Q: The target is a DUF1694 domain-containing protein from Bacillus thermotolerans.

Target sequence: MRRLKLVFEQLTDTSPIEPQEYLGMHREQIEGVLTAKQIYKEQGKKEVEGWVSLIKEGEMRLSSDLDYTYLTPYIHLAIQYHIPYLLVDHDESETNVGLVVAHSRPVDKRSIWLQEENQLS

Starting binder sequence: QELPFDERFLENMRLFFKDFEEYLKENGSPTPEEEARFFKSFLNHFERNERRRYRFALKEQEQ

Modelled complex:
């Protein structure tokens, strides 16, 4: 069964191509992204809920460098929608990304940001 | 400012495990892969990064 073997290879995640900009997910997989600033401003909970509601096979990843008290509201959304989550260590990529919601397969969504410069709450 | 590192660490740990409990209530018993994911998350956040987080917290408090 070649499909099961491909799934196992994806689960082992030993791919040499690990983009650091999106916490180890490829840009084509991304449904939505929050920056560290947005997380600390407690922004985007409705948007994250929408993103996780669209995931059939996927995950949420969060930066392990952020204060956990600010992550838990988003983690709770992943739990409610039965989406696995992982806190990832990302050292040197200089990314301001704090949270990603990603599919297991490419979806090439064109707009993935919360529009932080245009969003007024 | 005197940052109570142990209290902040313990509060974060309590919340991490509280979320894990909620996961179990909502999703049932985790698969071995899901258990490994929680353990890796724990190590990434609490064991490997606490020294870096402590230094970052001091910088943030310093303004």

A: All structures and binding effects here are computed rather than measured, and may be mistaken.

Q: What happens in the first trial, when the starting binder's Glu47 goes to Lys?

A: Predicted affinity is higher, and this becomes the reference. Glu47, on the binder's second helix, has no steady partner, whereas lysine forms a salt bridge with the target's Asp89. The binder's Arg51 joins it there, and its Arg48 reaches target Asp65, although its His45 leaves target Ser64. Positive charge probably suits these acidic loops.

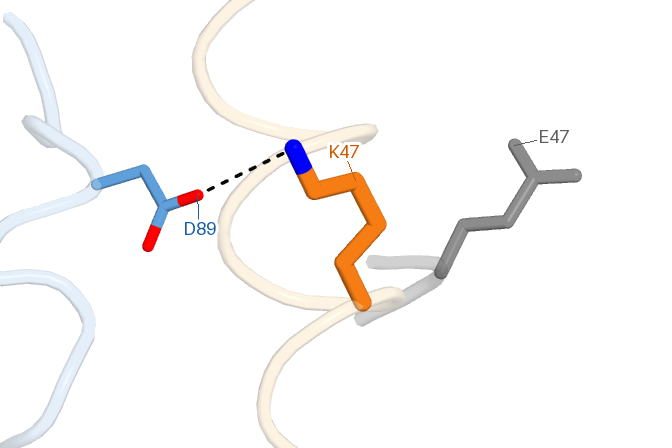
Glu47 to Lys beside target Asp89, with the old side chain gray, the new one orange and target residues blue. Each close-up shows one of several predicted models, with close polar atoms joined by dashes; the text counts only contacts that most of the models share.

Q: With Lys47 in place, what about Lys40 to Glu and Phe56 to Gln?

A: Predicted affinity is about the same, so the reference stays. Both sit on the second helix. Glutamate rests against the target's Leu86 as lysine does, suggesting that this contact uses the side chain's carbon stem more than its charge. Neither residue at 56 steadily touches the target.

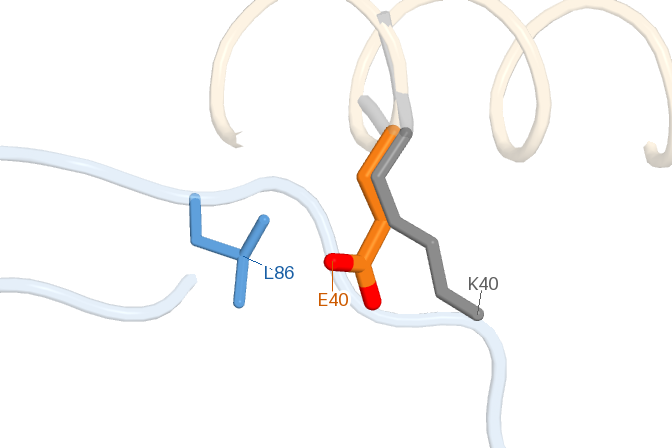
Lys40 to Glu beside target Leu86.

Q: On the binder's first helix, how do Leu15 to Val and Phe16 to Ala fare?

A: The modelled interaction gets much weaker, with no reliable bound arrangement. In the reference, both residues pack against the target's Tyr68, with Leu15 also covering its Thr69 and Phe16 its Leu87. Shrinking both plausibly hollows out this patch, but their effects cannot be separated.

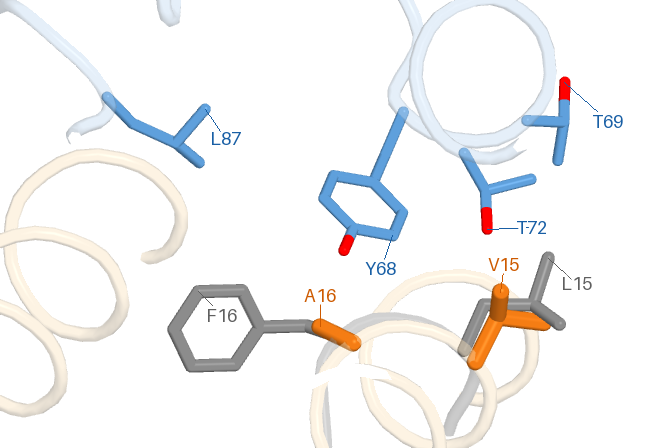
Leu15 to Val and Phe16 to Ala, overlaid on the reference pose near target Tyr68, Thr69, Thr72 and Leu87.

Q: Further along that helix, what does Tyr23 to Ala do?

A: It lowers predicted affinity. Tyrosine spans the target's Ile79 and Tyr85, while alanine reaches only Ile79. The binder's Asp19 also loses its hydrogen bond to target Thr72, and its Glu22 comes off Ile79. A large side chain seems to help seat this stretch of helix.

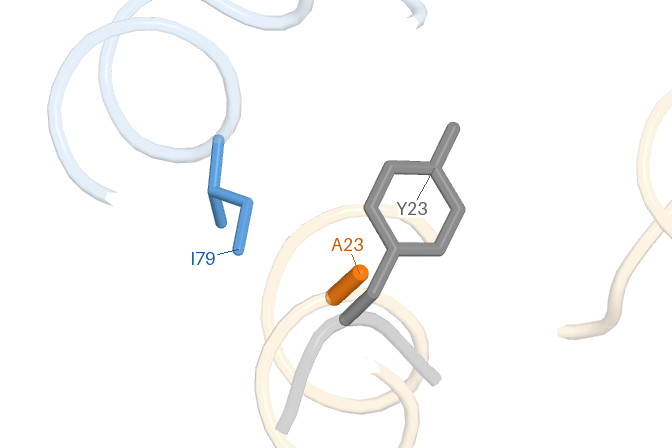
Tyr23 to Ala beside target Ile79, with the old binder overlaid on the new pose.

Q: And Lys40 to Ala together with Asn44 to Arg, on the second helix?

A: The modelled interaction gets weaker. Alanine hardly reaches the target's Leu86, which lysine packs against. Arginine keeps asparagine's hydrogen bond to the backbone of target Leu87 and its contact with Asp89, and adds Val88, but the binder's Arg51 loses its salt bridge to Asp89. Either mutation could be responsible.

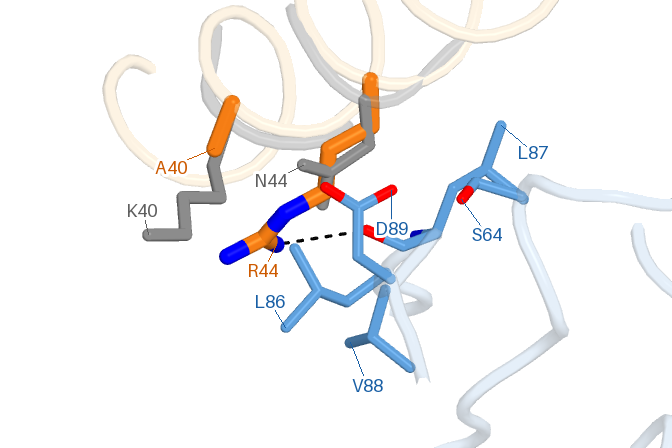
Asn44 to Arg and Lys40 to Ala near target Leu86, Leu87, Val88 and Asp89, with the old binder overlaid on the new pose.

Q: What if Asn12 goes to Ile and Asn44 to Ser?

A: Predicted affinity is far lower, and the binder's placement becomes uncertain. In the reference, both asparagines hydrogen-bond to target backbone: Asn12, on the first helix, at Tyr68, and Asn44 at Leu87. Isoleucine's side chain cannot make such a bond and serine may be too short, so both helices could lose an anchor.

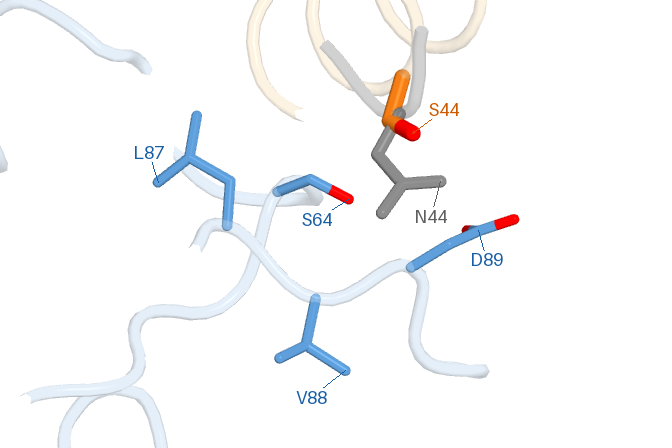
Asn44 to Ser, overlaid on the reference pose near target Ser64, Leu87, Val88 and Asp89.

Q: How does the first helix take Tyr23 to Trp with Glu26 to Val?

A: The modelled interaction gets stronger, and both mutations join Lys47 in the reference. Old and new residues alike pack on the target's Ile79, and position 23 actually gives up target Tyr85. The contacts alone don't explain the gain, though a broader ring and a nonpolar valine may cover the hydrophobic isoleucine better.

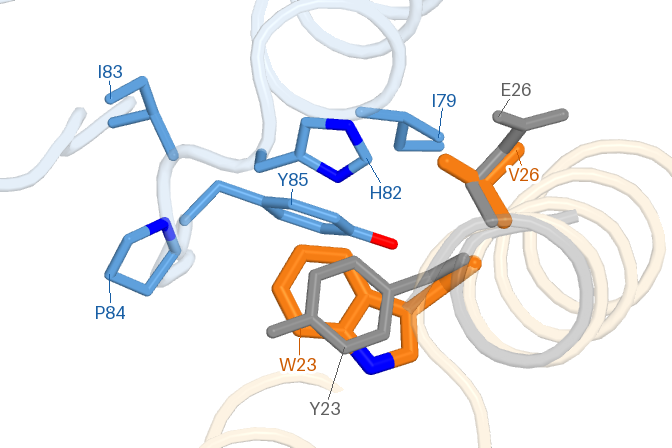
Tyr23 to Trp and Glu26 to Val near target Ile79, His82, Ile83, Pro84 and Tyr85.

Q: What about Arg37 to Trp and Ser41 to Trp, on the second helix?

A: Predicted affinity drops sharply, leaving no dependable model of the complex. In the reference, Arg37 lies against the target's Pro84 and Leu86, and Ser41 hydrogen-bonds to the backbone of its Leu87. Bulky rings one helical turn apart probably cannot fit so close to this strand.

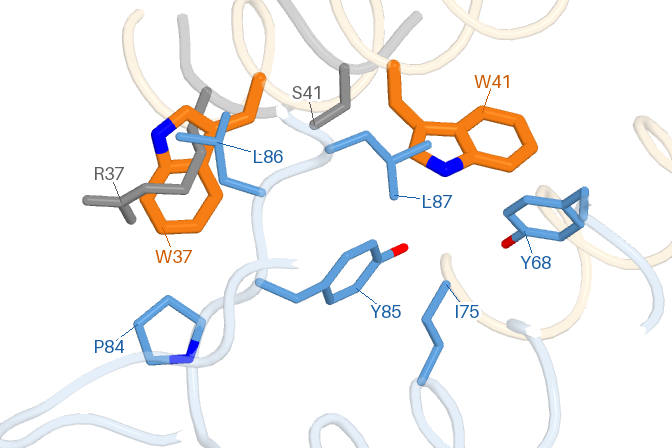
Arg37 to Trp and Ser41 to Trp, overlaid on the reference pose near target Tyr68, Pro84, Tyr85, Leu86 and Leu87.

Q: Suppose Phe16 goes to Gln and Arg37 to Met.

A: Predicted affinity is higher, and the reference takes both. Methionine keeps arginine's contacts with the target's Pro84 and Leu86 and adds Glu59 and Tyr85, so a flexible, nonpolar chain appears to suit this surface. Glutamine stays on target Tyr68 but lets go of Leu87. Elsewhere, the binder's Asn12 gains a hydrogen bond to target Asp67, and its Asn27 engages target Ile79 and His82. Neither mutation can take sole credit.

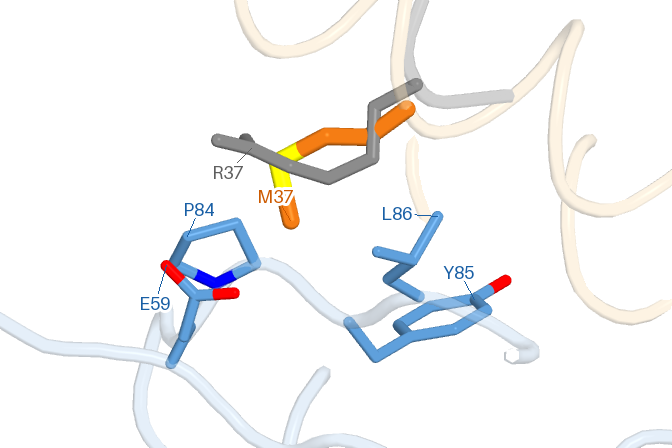
Arg37 to Met among target Glu59, Pro84, Tyr85 and Leu86.

Q: From there, what follows from Glu11 to Arg and Gln16 to Asn on the first helix?

A: The modelled interaction gets much weaker, despite new contacts. Glu11 has no steady partner, while arginine forms a salt bridge with the target's Asp67 and touches its Thr69. Asn16 keeps the packing on target Tyr68 and adds a hydrogen bond. However, binder Asn12 loses target Asp67, binder Asp19 loses target Thr72, and binder Lys47 loses target Asp89. The new bonds may come at the expense of a better existing network.

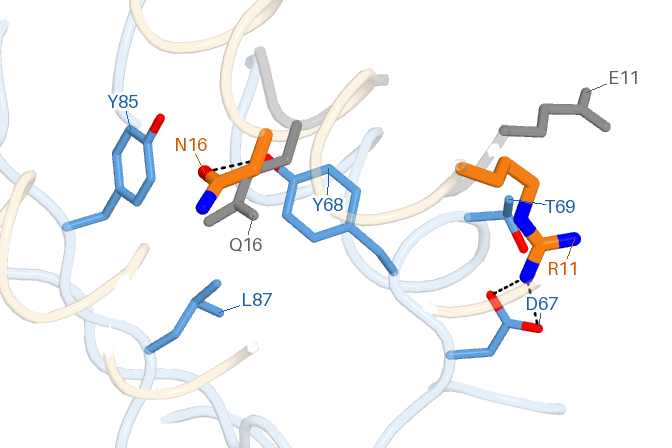
Gln16 to Asn and Glu11 to Arg near target Asp67, Tyr68 and Thr69.

Q: What comes of returning Met37 to Arg while changing Ser41 to Asn?

A: Predicted affinity is much lower. Both new residues hydrogen-bond to the backbone of the target's Tyr85, and Asn41 keeps serine's bond to its Leu87. But position 37 leaves target Glu59, binder His45 leaves target Tyr68, and binder Arg51 loses its salt bridge to target Asp91. The second helix may sit less well overall.

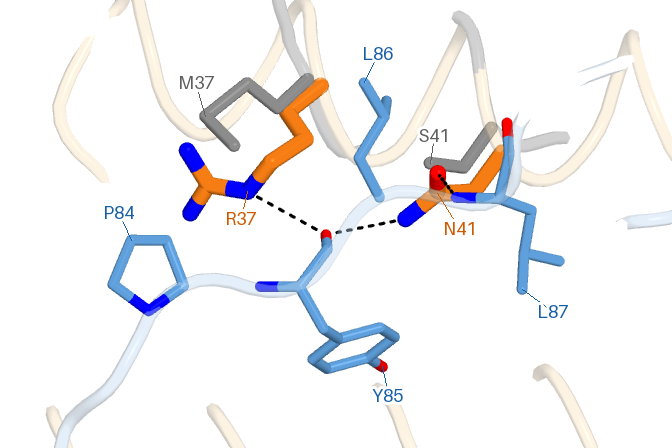
Met37 to Arg and Ser41 to Asn along target Pro84 to Leu87, with the old binder overlaid on the new pose.

Q: And Asp19 to Asn on the first helix, with Arg48 to Lys on the second?

A: These weaken the modelled interaction. Asp19 hydrogen-bonds to the target's Tyr68, Thr72 and His76, and asparagine drops Thr72. Lysine gains a salt bridge to target Asp65 and a bond to the His90 backbone, but gives up arginine's contact with Ser64 and its bond to the Asp65 backbone. These similar-looking replacements apparently fit the polar partners less well, though either could be the cause.

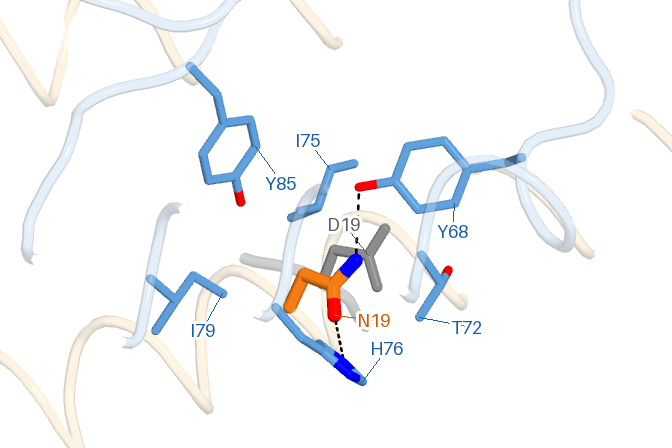
Asp19 to Asn near target Tyr68, Thr72, Ile75 and His76, with the old binder overlaid on the new pose.

Q: What does Ser41 to Asn do alone?

A: Predicted affinity is lower. Asparagine again adds a bond to the target's Tyr85 backbone and packs on its Leu86, but the binder's Met37 loses target Glu59 and Leu86. The larger residue may crowd its neighbour, costing more than the extra bond provides.

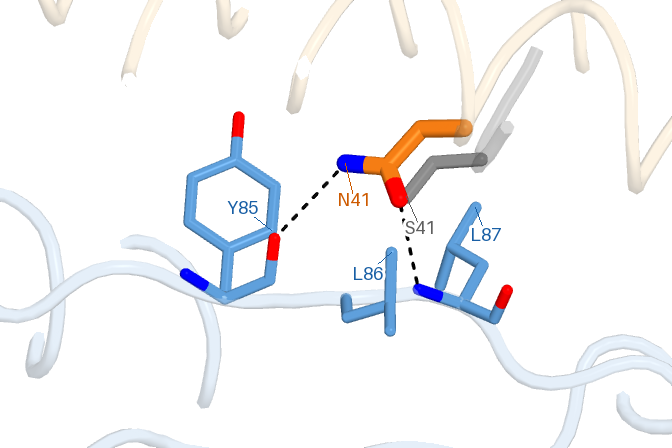
Ser41 to Asn beside target Tyr85, Leu86 and Leu87.

Q: How do Val26 to Leu and Met37 to Tyr compare with the reference?

A: The modelled interaction is far weaker, with no trustworthy placement for the binder. In the reference, Val26 touches the target's Ile79 and Met37 lies along its Pro84 to Leu86. Both replacements are larger, and a rigid ring may not follow that surface as methionine does.

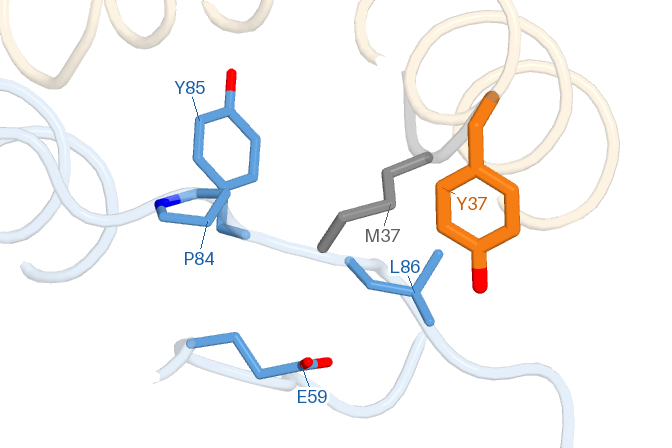
Met37 to Tyr, overlaid on the reference pose near target Glu59, Pro84, Tyr85 and Leu86.

Q: And if Met37 to Tyr is paired with Asn27 to Leu?

A: Predicted affinity again falls steeply, and the bound arrangement is unresolved. Leucine cannot reproduce the hydrogen bonds from Asn27, on the first helix, to the target's His82 and Ile79 backbone. Every variant with a ring at 37 has fared very poorly, which casts suspicion on it, but each carries another mutation.

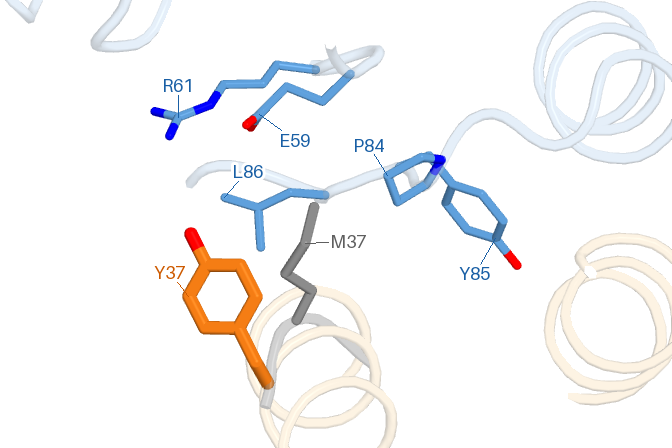
Met37 to Tyr, overlaid on the reference pose near target Glu59, Arg61, Pro84, Tyr85 and Leu86.

Q: What is the effect of Asn12 to Phe with Arg48 to Met?

A: The modelled interaction gets much weaker, and no convincing complex emerges. In the reference, Asn12 hydrogen-bonds to the target's Asp67 and Arg48 to the backbone of its Asp65. Nonpolar replacements probably leave this acidic loop short of partners.

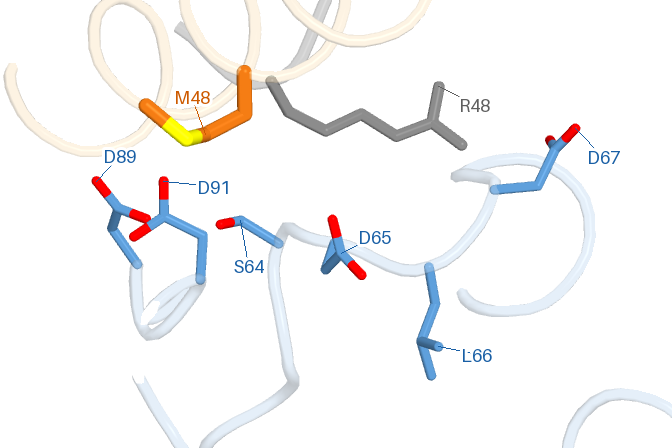
Arg48 to Met, overlaid on the reference pose near target Ser64, Asp65, Asp67, Asp89 and Asp91.

Q: What about Lys40 to Met with Asn44 to Arg?

A: Predicted affinity is essentially unchanged, so the reference stands. Methionine trades the target's Leu86 for its Leu11. Arginine keeps the bond to the target's Leu87 backbone, touches Val88 and forms a salt bridge with Asp89, while the binder's Arg51 loses its own. Gains and losses seem to cancel. Arg44 is tolerable here, hinting that alanine at 40 contributes to the earlier loss, although the reference differs.

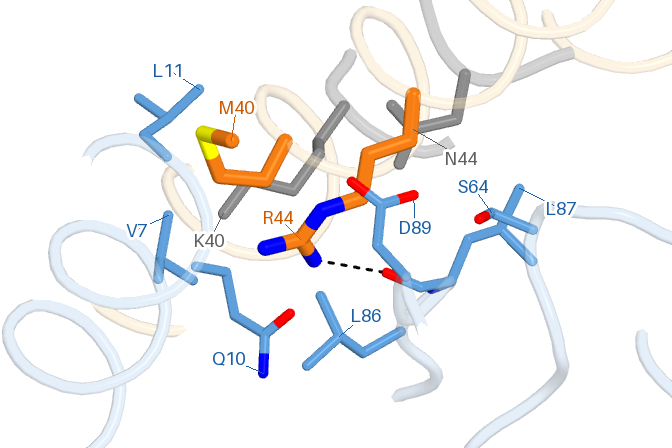
Asn44 to Arg and Lys40 to Met near target Leu11, Leu86, Leu87 and Asp89.

Q: Which design is best overall?

A: The one carrying Phe16 to Gln, Tyr23 to Trp, Glu26 to Val, Arg37 to Met and Glu47 to Lys. Its predicted affinity is far higher than the starting binder's, and its interface is modelled with confidence.

Final sequence: QELPFDERFLENMRLQFKDFEEWLKVNGSPTPEEEAMFFKSFLNHFKRNERRRYRFALKEQEQ

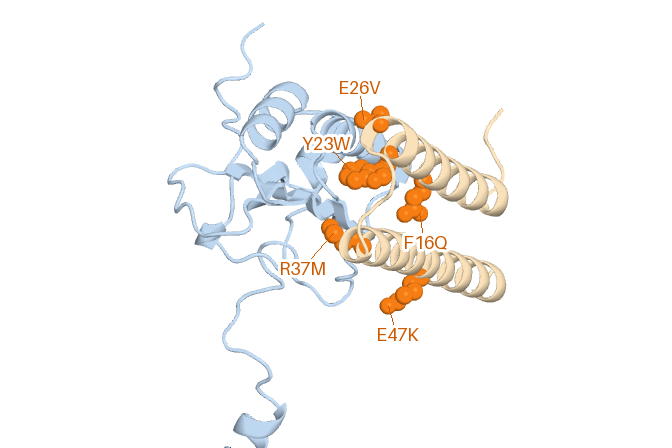
The final complex, with the target pale blue, the binder pale orange and side chains that differ from the start as orange spheres.

Q: What does this target want from a binder?

A: On the binder's first helix, the predictions favor Leu15 and Gln16 against target Tyr68, and a large ring at 23 with valine at 26 over target Ile79. Hydrogen-bonding side chains surround them: Asn12 for target Asp67, Asp19 for target Tyr68, Thr72 and His76, and Asn27 for target His82.

On the second helix, they favor flexible Met37 along the target's Pro84 to Leu86 and a long side chain at 40. Small Ser41 and either asparagine or arginine at 44 bond to the target's Leu87 backbone. Positively charged Lys47, Arg48 and Arg51 face the target's acidic Asp65, Asp89 and Asp91.

The predictions argue against rings at 37, larger residues at 41, shrinking 23 or both 15 and 16, and nonpolar replacements at 12, 27 or 48, though much of that evidence comes from paired mutations. They also warn against adding a hydrogen bond or salt bridge that displaces existing contacts.